Designing a minibinder against a bacterial stage 0 sporulation protein A homolog

The target is a bacterial homolog of stage 0 sporulation protein A, possibly just one domain of it. The binding site is a largely hydrophobic patch of helix and loop, bordered by charged residues.

Target sequence: MYQIMIVEDDEVIASAMKNCLESWNYQVRLTKNFENVMGEFFRYSPDLVLLDITLPYLNGYHWCEEIRKVSKVPILFISSASDNMNIVMAMSMGADDFVTKPFDLTVLAAKIQAILRRSYDFSGKTEVLEYRGVRFFPAEGSVSFQEKKLELTKNEIKIMRILMEHPGEIVERDMLMEYLWKTDSYVDENTLSVNVNRLRKKLESIGVKEFIHTKKGIGYRI

Starting binder, with 63 residues: GLYMTKEEIKQVLIQMLFTMYIEITDGIQEKYNEGVIDKEEKEFLRNRARDIYMELLEEVENL

Modelled complex:
Amino acid sequence: MYQIMIVEDDEVIASAMKNCLESWNYQVRLTKNFENVMGEFFRYSPDLVLLDITLPYLNGYHWCEEIRKVSKVPILFISSASDNMNIVMAMSMGADDFVTKPFDLTVLAAKIQAILRRSYDFSGKTEVLEYRGVRFFPAEGSVSFQEKKLELTKNEIKIMRILMEHPGEIVERDMLMEYLWKTDSYVDENTLSVNVNRLRKKLESIGVKEFIHTKKGIGYRI
Amino acid sequence: GLYMTKEEIKQVLIQMLFTMYIEITDGIQEKYNEGVIDKEEKEFLRNRARDIYMELLEEVENL
Repeated sequence: MYQIMIVEDDEVIASAMKNCLESWNYQVRLTKNFENVMGEFFRYSPDLVLLDITLPYLNGYHWCEEIRKVSKVPILFISSASDNMNIVMAMSMGADDFVTKPFDLTVLAAKIQAILRRSYDFSGKTEVLEYRGVRFFPAEGSVSFQEKKLELTKNEIKIMRILMEHPGEIVERDMLMEYLWKTDSYVDENTLSVNVNRLRKKLESIGVKEFIHTKKGIGYRI
Repeated sequence: GLYMTKEEIKQVLIQMLFTMYIEITDGIQEKYNEGVIDKEEKEFLRNRARDIYMELLEEVENL
């Protein structure tokens, strides 16, 4: 269960976010001492920090800087419209994303889920991607469908991951090639096509038909 | 099928109350920044907004 620390001095806003995130099965800690956010940070050891920019004593930019001296923990800014926050600005300050007030609580929860997935993929936590009843377990390198399970090779895992991260979207061949080339092995266009066809046939072997569609000359889509 | 569940209705109303609270408190802050109200008036209005929000939230929770 991921633990989320909320640094927000408005009790209504903090409570609303806490209630929403708990319904998504997160453990939530609300900051009580805005003079010593770092003390609470070390005490709770959160997996993600929600950090309002406007705070009493020291602002959220200060605390983001302090956290970054000691941790790579994901940070999501909560900004007002008057802060003129954008993604480039948030990233340059060391944060991972932001929401602007007023925001949709389910959008906040979805952003948190995406950040946690990106940040802790490599840690081997129990991540599951699901689309049309197909469950992909990246850490295990396996897929399940209707009580049947199969194992994927390293290249099949990489292909399955990026496709499952873009459901219903065309993933271009060049994007797939760049993603696979970040590995310690070279993958050309012929090798990509062979691996996609192997993945397709593996999925068919457990009853998953027409899951990966070829868009000739462009790429692939689920 | 086409109708929302009771729980879904509650979540929509909770989101609307949350948005309303933020818009009200932002408006109060803006009037303070413009010098239309002072610090004491700002805190009074924010406390009233919080009380109204909490009362409405309780009504929604009890649907």

Every structure and outcome described here is computed, and none has been measured.

The binder's first helix lies across target I13, A16 and K101 to L105. Both of its helices meet target D10 and V12. Each variant is made from the best design so far and compared with it, and replacements carry forward only where stated.

What does Y21M do? In the binder's first helix, Y21 hydrogen-bonds to target D10 and rests against D10, V12 and I13. Predicted affinity is far lower, and no reliable binding arrangement emerges. Methionine lacks both the ring and the hydroxyl, which probably suit this meeting of polar and nonpolar surfaces.

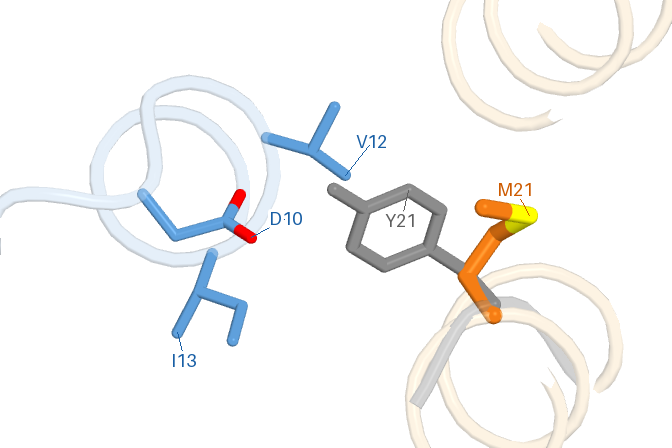
Y21M is placed on the earlier pose beside target D10, V12 and I13, with the old side chain gray, the new one orange and the target blue. Each close-up shows one of several predicted models, with close polar atoms joined by dashes; the discussion ignores those that don't recur across predictions.

How does T19F+R50F fare? Binder T19, in the first helix, touches target P102, while binder R50, in the second, touches target V12. The pair scores far below the starting design and cannot be placed with confidence. Either rigid ring may fit poorly, but their effects cannot be separated.

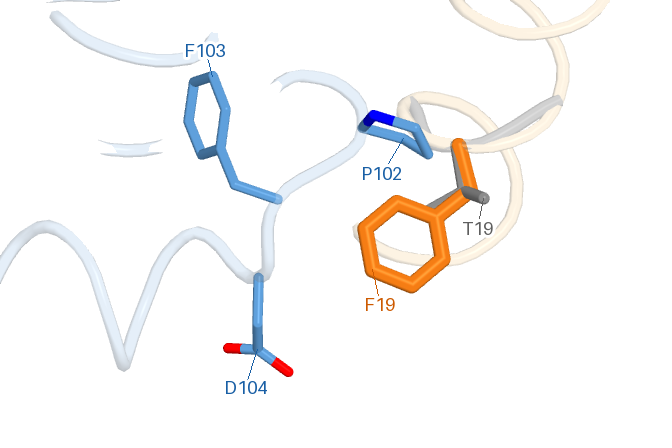
T19F is overlaid on the earlier pose near target P102, F103 and D104.

What about Y21F+Y53E? Binder Y21 offers its hydroxyl to target D10, and the second helix's Y53 covers target V12. The variant is predicted to bind far worse, with no dependable pose. The missing hydroxyl, a new charge beside valine, or both could be responsible.

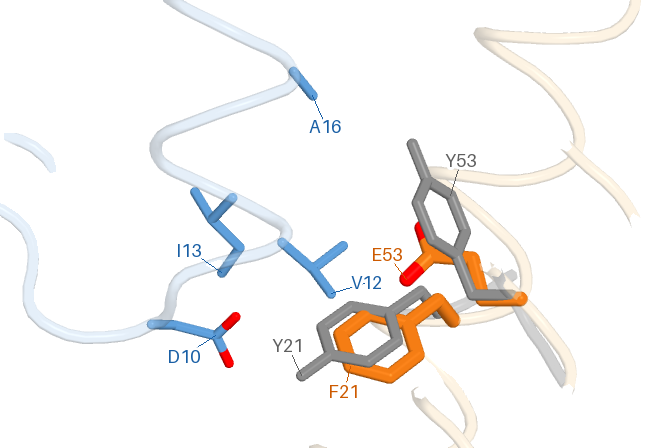
Y21F+Y53E is set on the earlier pose by target D10, V12, I13 and A16.

What happens with T19L+Y21H? Binder T19 meets target P102, and binder Y21 spans target D10, V12 and I13. The combination is predicted to be very harmful, and the complex becomes uncertain. Histidine may be too short to reproduce tyrosine's hydrogen bond, though the leucine could also contribute.

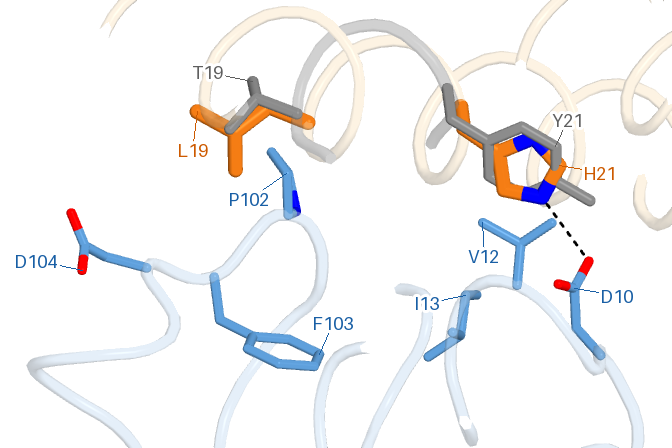
T19L+Y21H appears with target D10, V12, I13 and P102 to D104.

How does F18Y+E23K compare? In the first helix, binder F18 nestles among target I13, A16, F103 and L105, while binder E23 touches target P102. Predicted affinity is much lower, with no trustworthy placement. A hydroxyl in a nonpolar pocket is one plausible cost, and the charge reversal may be another.

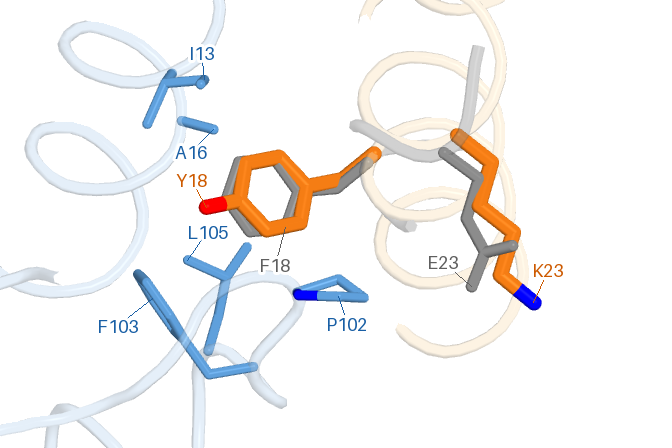
F18Y+E23K is shown with target I13, A16, P102, F103 and L105.

What comes of Q15N+R50A? The first helix's Q15 hydrogen-bonds to the backbone of target F103 and L105 and lies against D104, while binder R50 contacts target V12. This variant is predicted to bind worse. Binder N15 touches and hydrogen-bonds to target D104 instead, A50 only grazes target V12, and binder I22 gains contact with target F103. Both shorter side chains probably lack the reach for the original interactions.

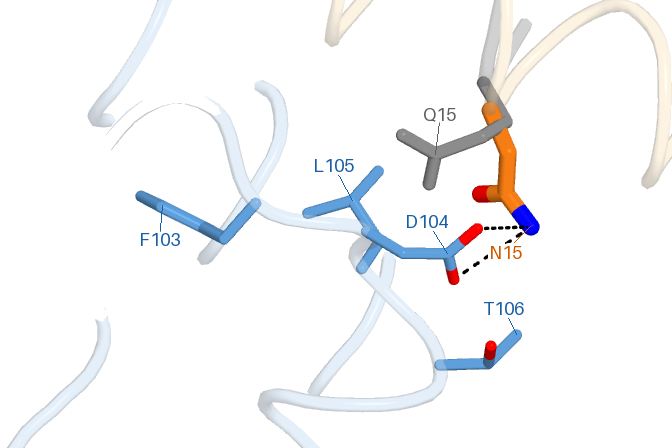
Q15N is shown beside target F103, D104, L105 and T106.

Can leucine stand in through Y21L? The binder's tyrosine bonds to target D10 and covers V12 and I13. The replacement scores far below the best design so far and leaves the pose unresolved. As with methionine, hydrophobic bulk alone seems insufficient here.

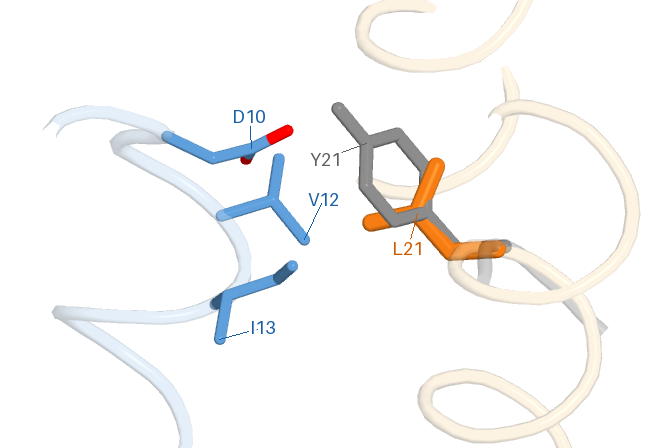
Y21L is placed on the earlier pose beside target D10, V12 and I13.

What is the effect of R50Y? Binder R50 leans on target V12. Predicted affinity is far lower, and no convincing complex forms. Both variants with an aromatic ring here fare badly, suggesting that a flexible, positive side chain better suits a spot near target E11.

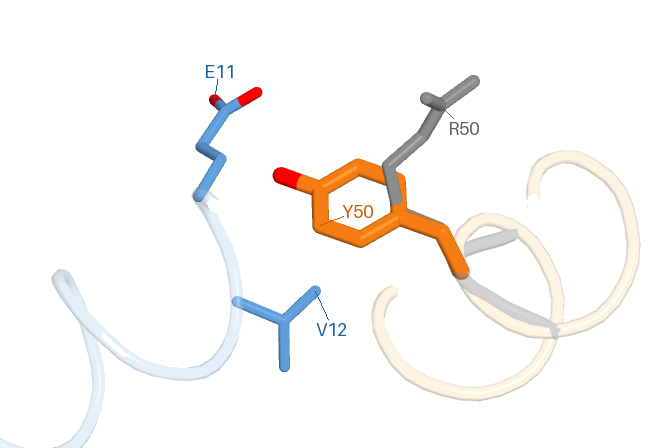
R50Y is overlaid on the earlier pose near target E11 and V12.

Where does F18L land? Binder F18 contacts target I13, A16, F103 and L105. The variant is predicted to bind better and becomes the best design so far. Binder L18 keeps target I13, A16 and L105 but gives up F103. Leucine may fit this hydrophobic pocket more comfortably than a ring, although the contacts alone do not explain the gain.

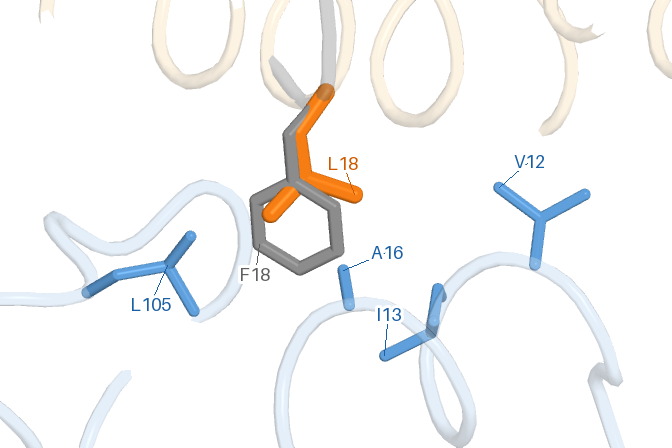
F18L is shown among target V12, I13, A16 and L105.

Does Q11A+E61D matter? Neither binder Q11, in the first helix, nor E61, in the second, touches the target consistently. The pair is predicted to be helpful and is carried forward with F18L. The new residues make no lasting contacts either, so the interface offers no explanation. Alanine might stabilize its helix, but neither replacement is tested alone.

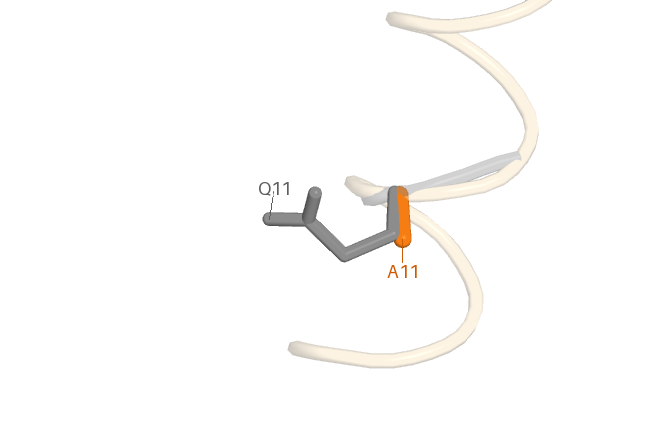
Q11A is shown with no target residue close enough to draw.

What does E8D change? Binder E8, early in the first helix, has no regular target partner. Predicted affinity is about the same, and the replacement is not kept. Binder D8 forms a salt bridge with target R198, outside the main site, where competition from water may leave little net benefit.

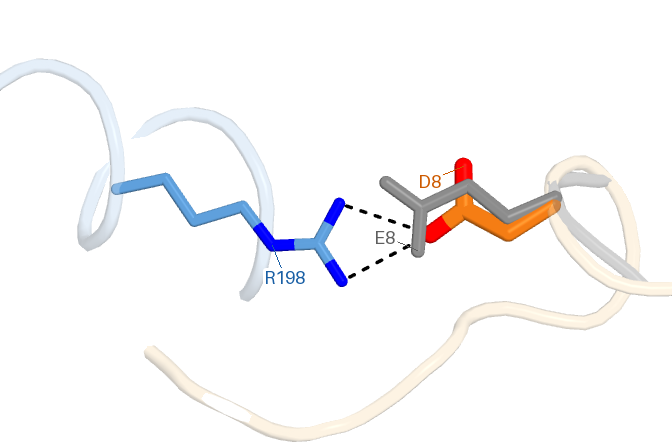
E8D is shown with target R198.

How does L2R+Q15R perform? Binder L2 sits in a loop without lasting target contact, while Q15 bonds to the backbone of target F103 and L105. The variant scores far below the best design so far. Binder R2 stays unengaged, and R15 trades the backbone bonds for a salt bridge with target D104. As the binder shifts, its I22 gains target K101 and F103 and its E23 settles against target P102, but its L18 loses target I13. The new contacts apparently cannot make up for the lost ones.

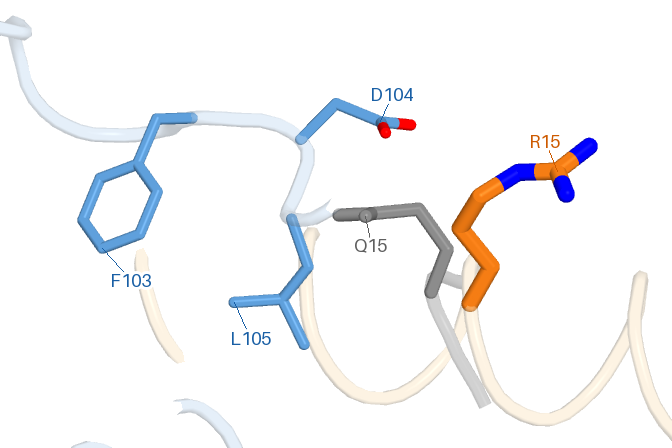
Q15R appears beside target F103, D104 and L105.

What follows from L18V? Binder L18 sits against target I13, A16 and L105. The replacement is predicted to be very harmful. The binder moves, and its V18 only brushes target A16. Valine is probably too short to fill the pocket, and it also favors helices less than leucine does.

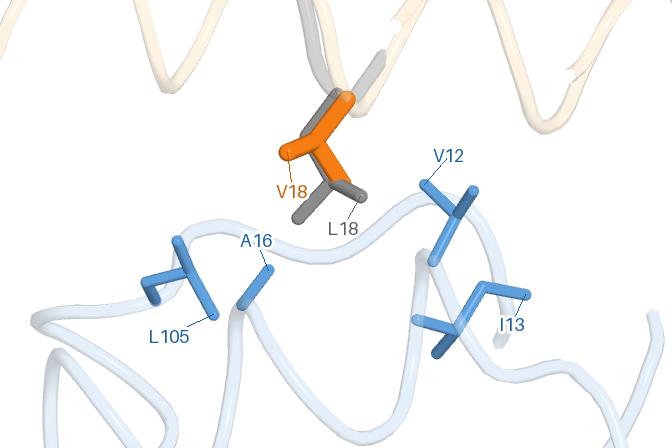
L18V is shown with target V12, I13, A16 and L105.

And T19N+E23D? Binder T19 rests on target P102, which binder E23 now touches only lightly. Predicted affinity is lower. Binder N19 still meets the proline, while D23 has no consistent partner. Weaker nonpolar packing or a less stable helix could explain the result, and either replacement might contribute.

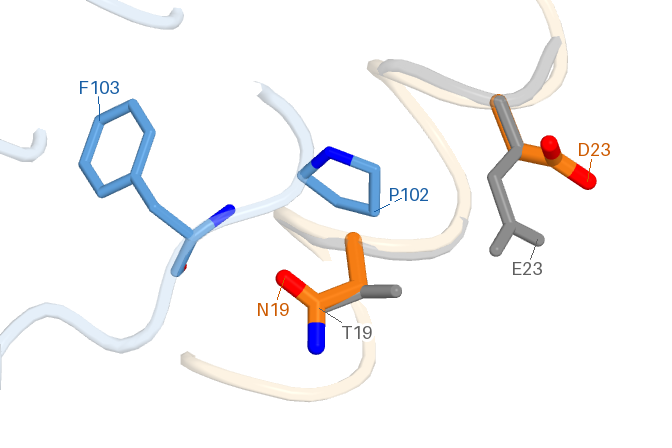
T19N+E23D is shown near target P102 and F103.

What does I22R+R46H bring? The first helix's I22 lies against target I13 and P102, and the second helix's R46 forms a salt bridge with target D10. The variant is predicted to bind far worse, and its position on the target is uncertain. Putting a charge into a hydrophobic contact and removing the acid's arginine partner are both plausible causes.

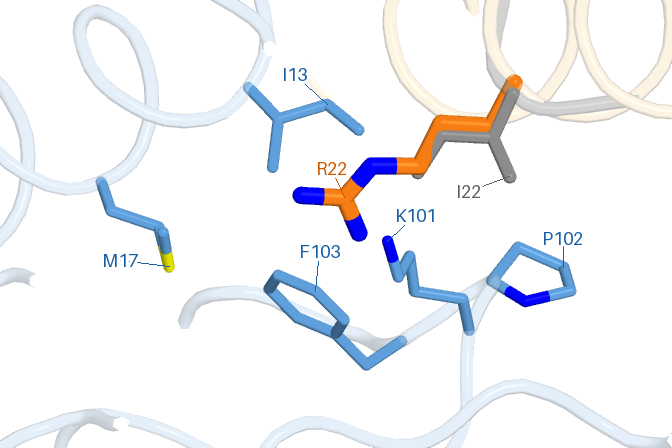
I22R is set on the earlier pose among target I13, M17 and K101 to F103.

Does T5N make a difference? Binder T5 is a loop residue with no persistent target contact. The replacement is predicted to be harmless but brings no clear gain, so it is left behind. The pose shifts, yet binder N5 also finds no regular partner, which may be why it matters little.

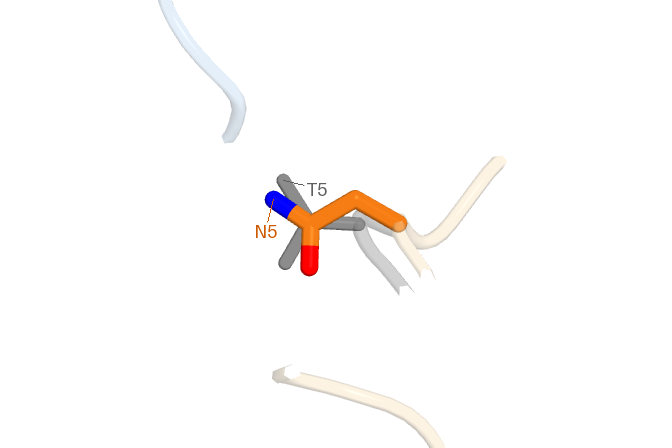
T5N is shown with no target residue within drawing range.

How does D26M+M54W turn out? Binder D26, in the first helix, and M54, in the second, both lack stable target contacts. Predicted affinity is higher, and both replacements are kept. Binder W54 presses against target V12, M26 skims target K101 and P102, and binder I22 gains contact with target K101. Together the replacements probably extend the nonpolar interface, though neither can be credited alone.

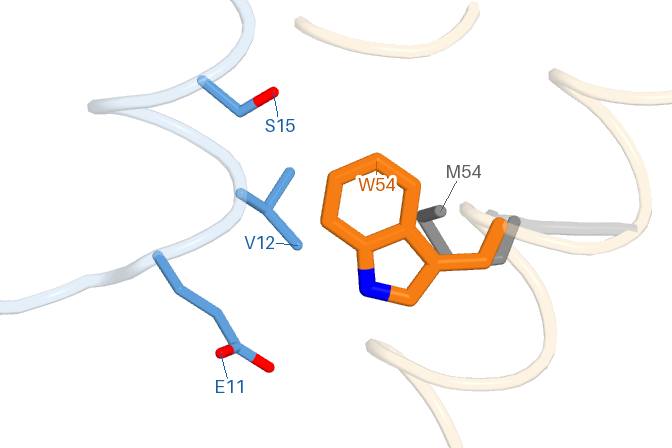
M54W is shown near target E11, V12 and S15.

The overall best design carries Q11A+F18L+D26M+M54W+E61D. It is predicted to bind far better than the starting design, with a confidently modelled interface.

Final sequence: GLYMTKEEIKAVLIQMLLTMYIEITMGIQEKYNEGVIDKEEKEFLRNRARDIYWELLEEVDNL

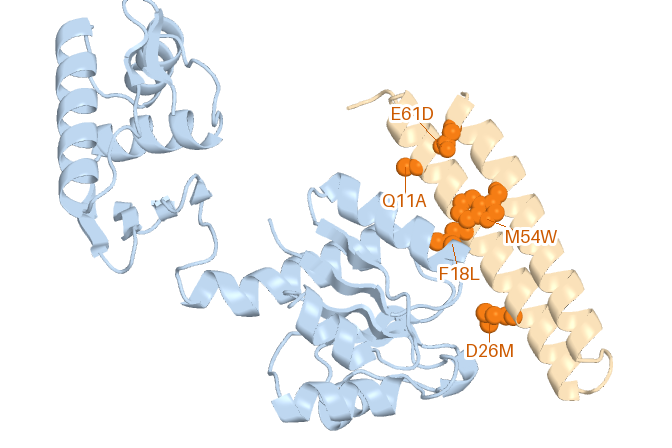
The whole final complex shows the target in pale blue and the binder in pale orange, with side chains that differ from the start as orange spheres.

What does this target want from a binder? On the first helix, the predictions favor glutamine at 15 to hydrogen-bond to the backbone of target F103 and L105, and leucine at 18 to fit among target I13, A16 and L105. They favor tyrosine at 21 to bond to target D10 while covering V12. Compact T19 and hydrophobic I22 complete this face of the binder around target P102.

On the second helix, the favored design pairs R46 with target D10 and R50 with target E11 in salt bridges, while aromatic Y53 and W54 cover target V12. The evidence for binder positions 15, 19, 22, 46, 53 and 54 comes from contacts and paired replacements, so their individual roles are less certain, as are those of the retained A11, M26 and D61.

The predictions argue against valine at binder position 18, methionine or leucine at 21, and an aromatic ring at 50. More tentatively, they discourage giving up the backbone hydrogen bonds at 15 or placing charges at the nonpolar contacts made by 22 and 53.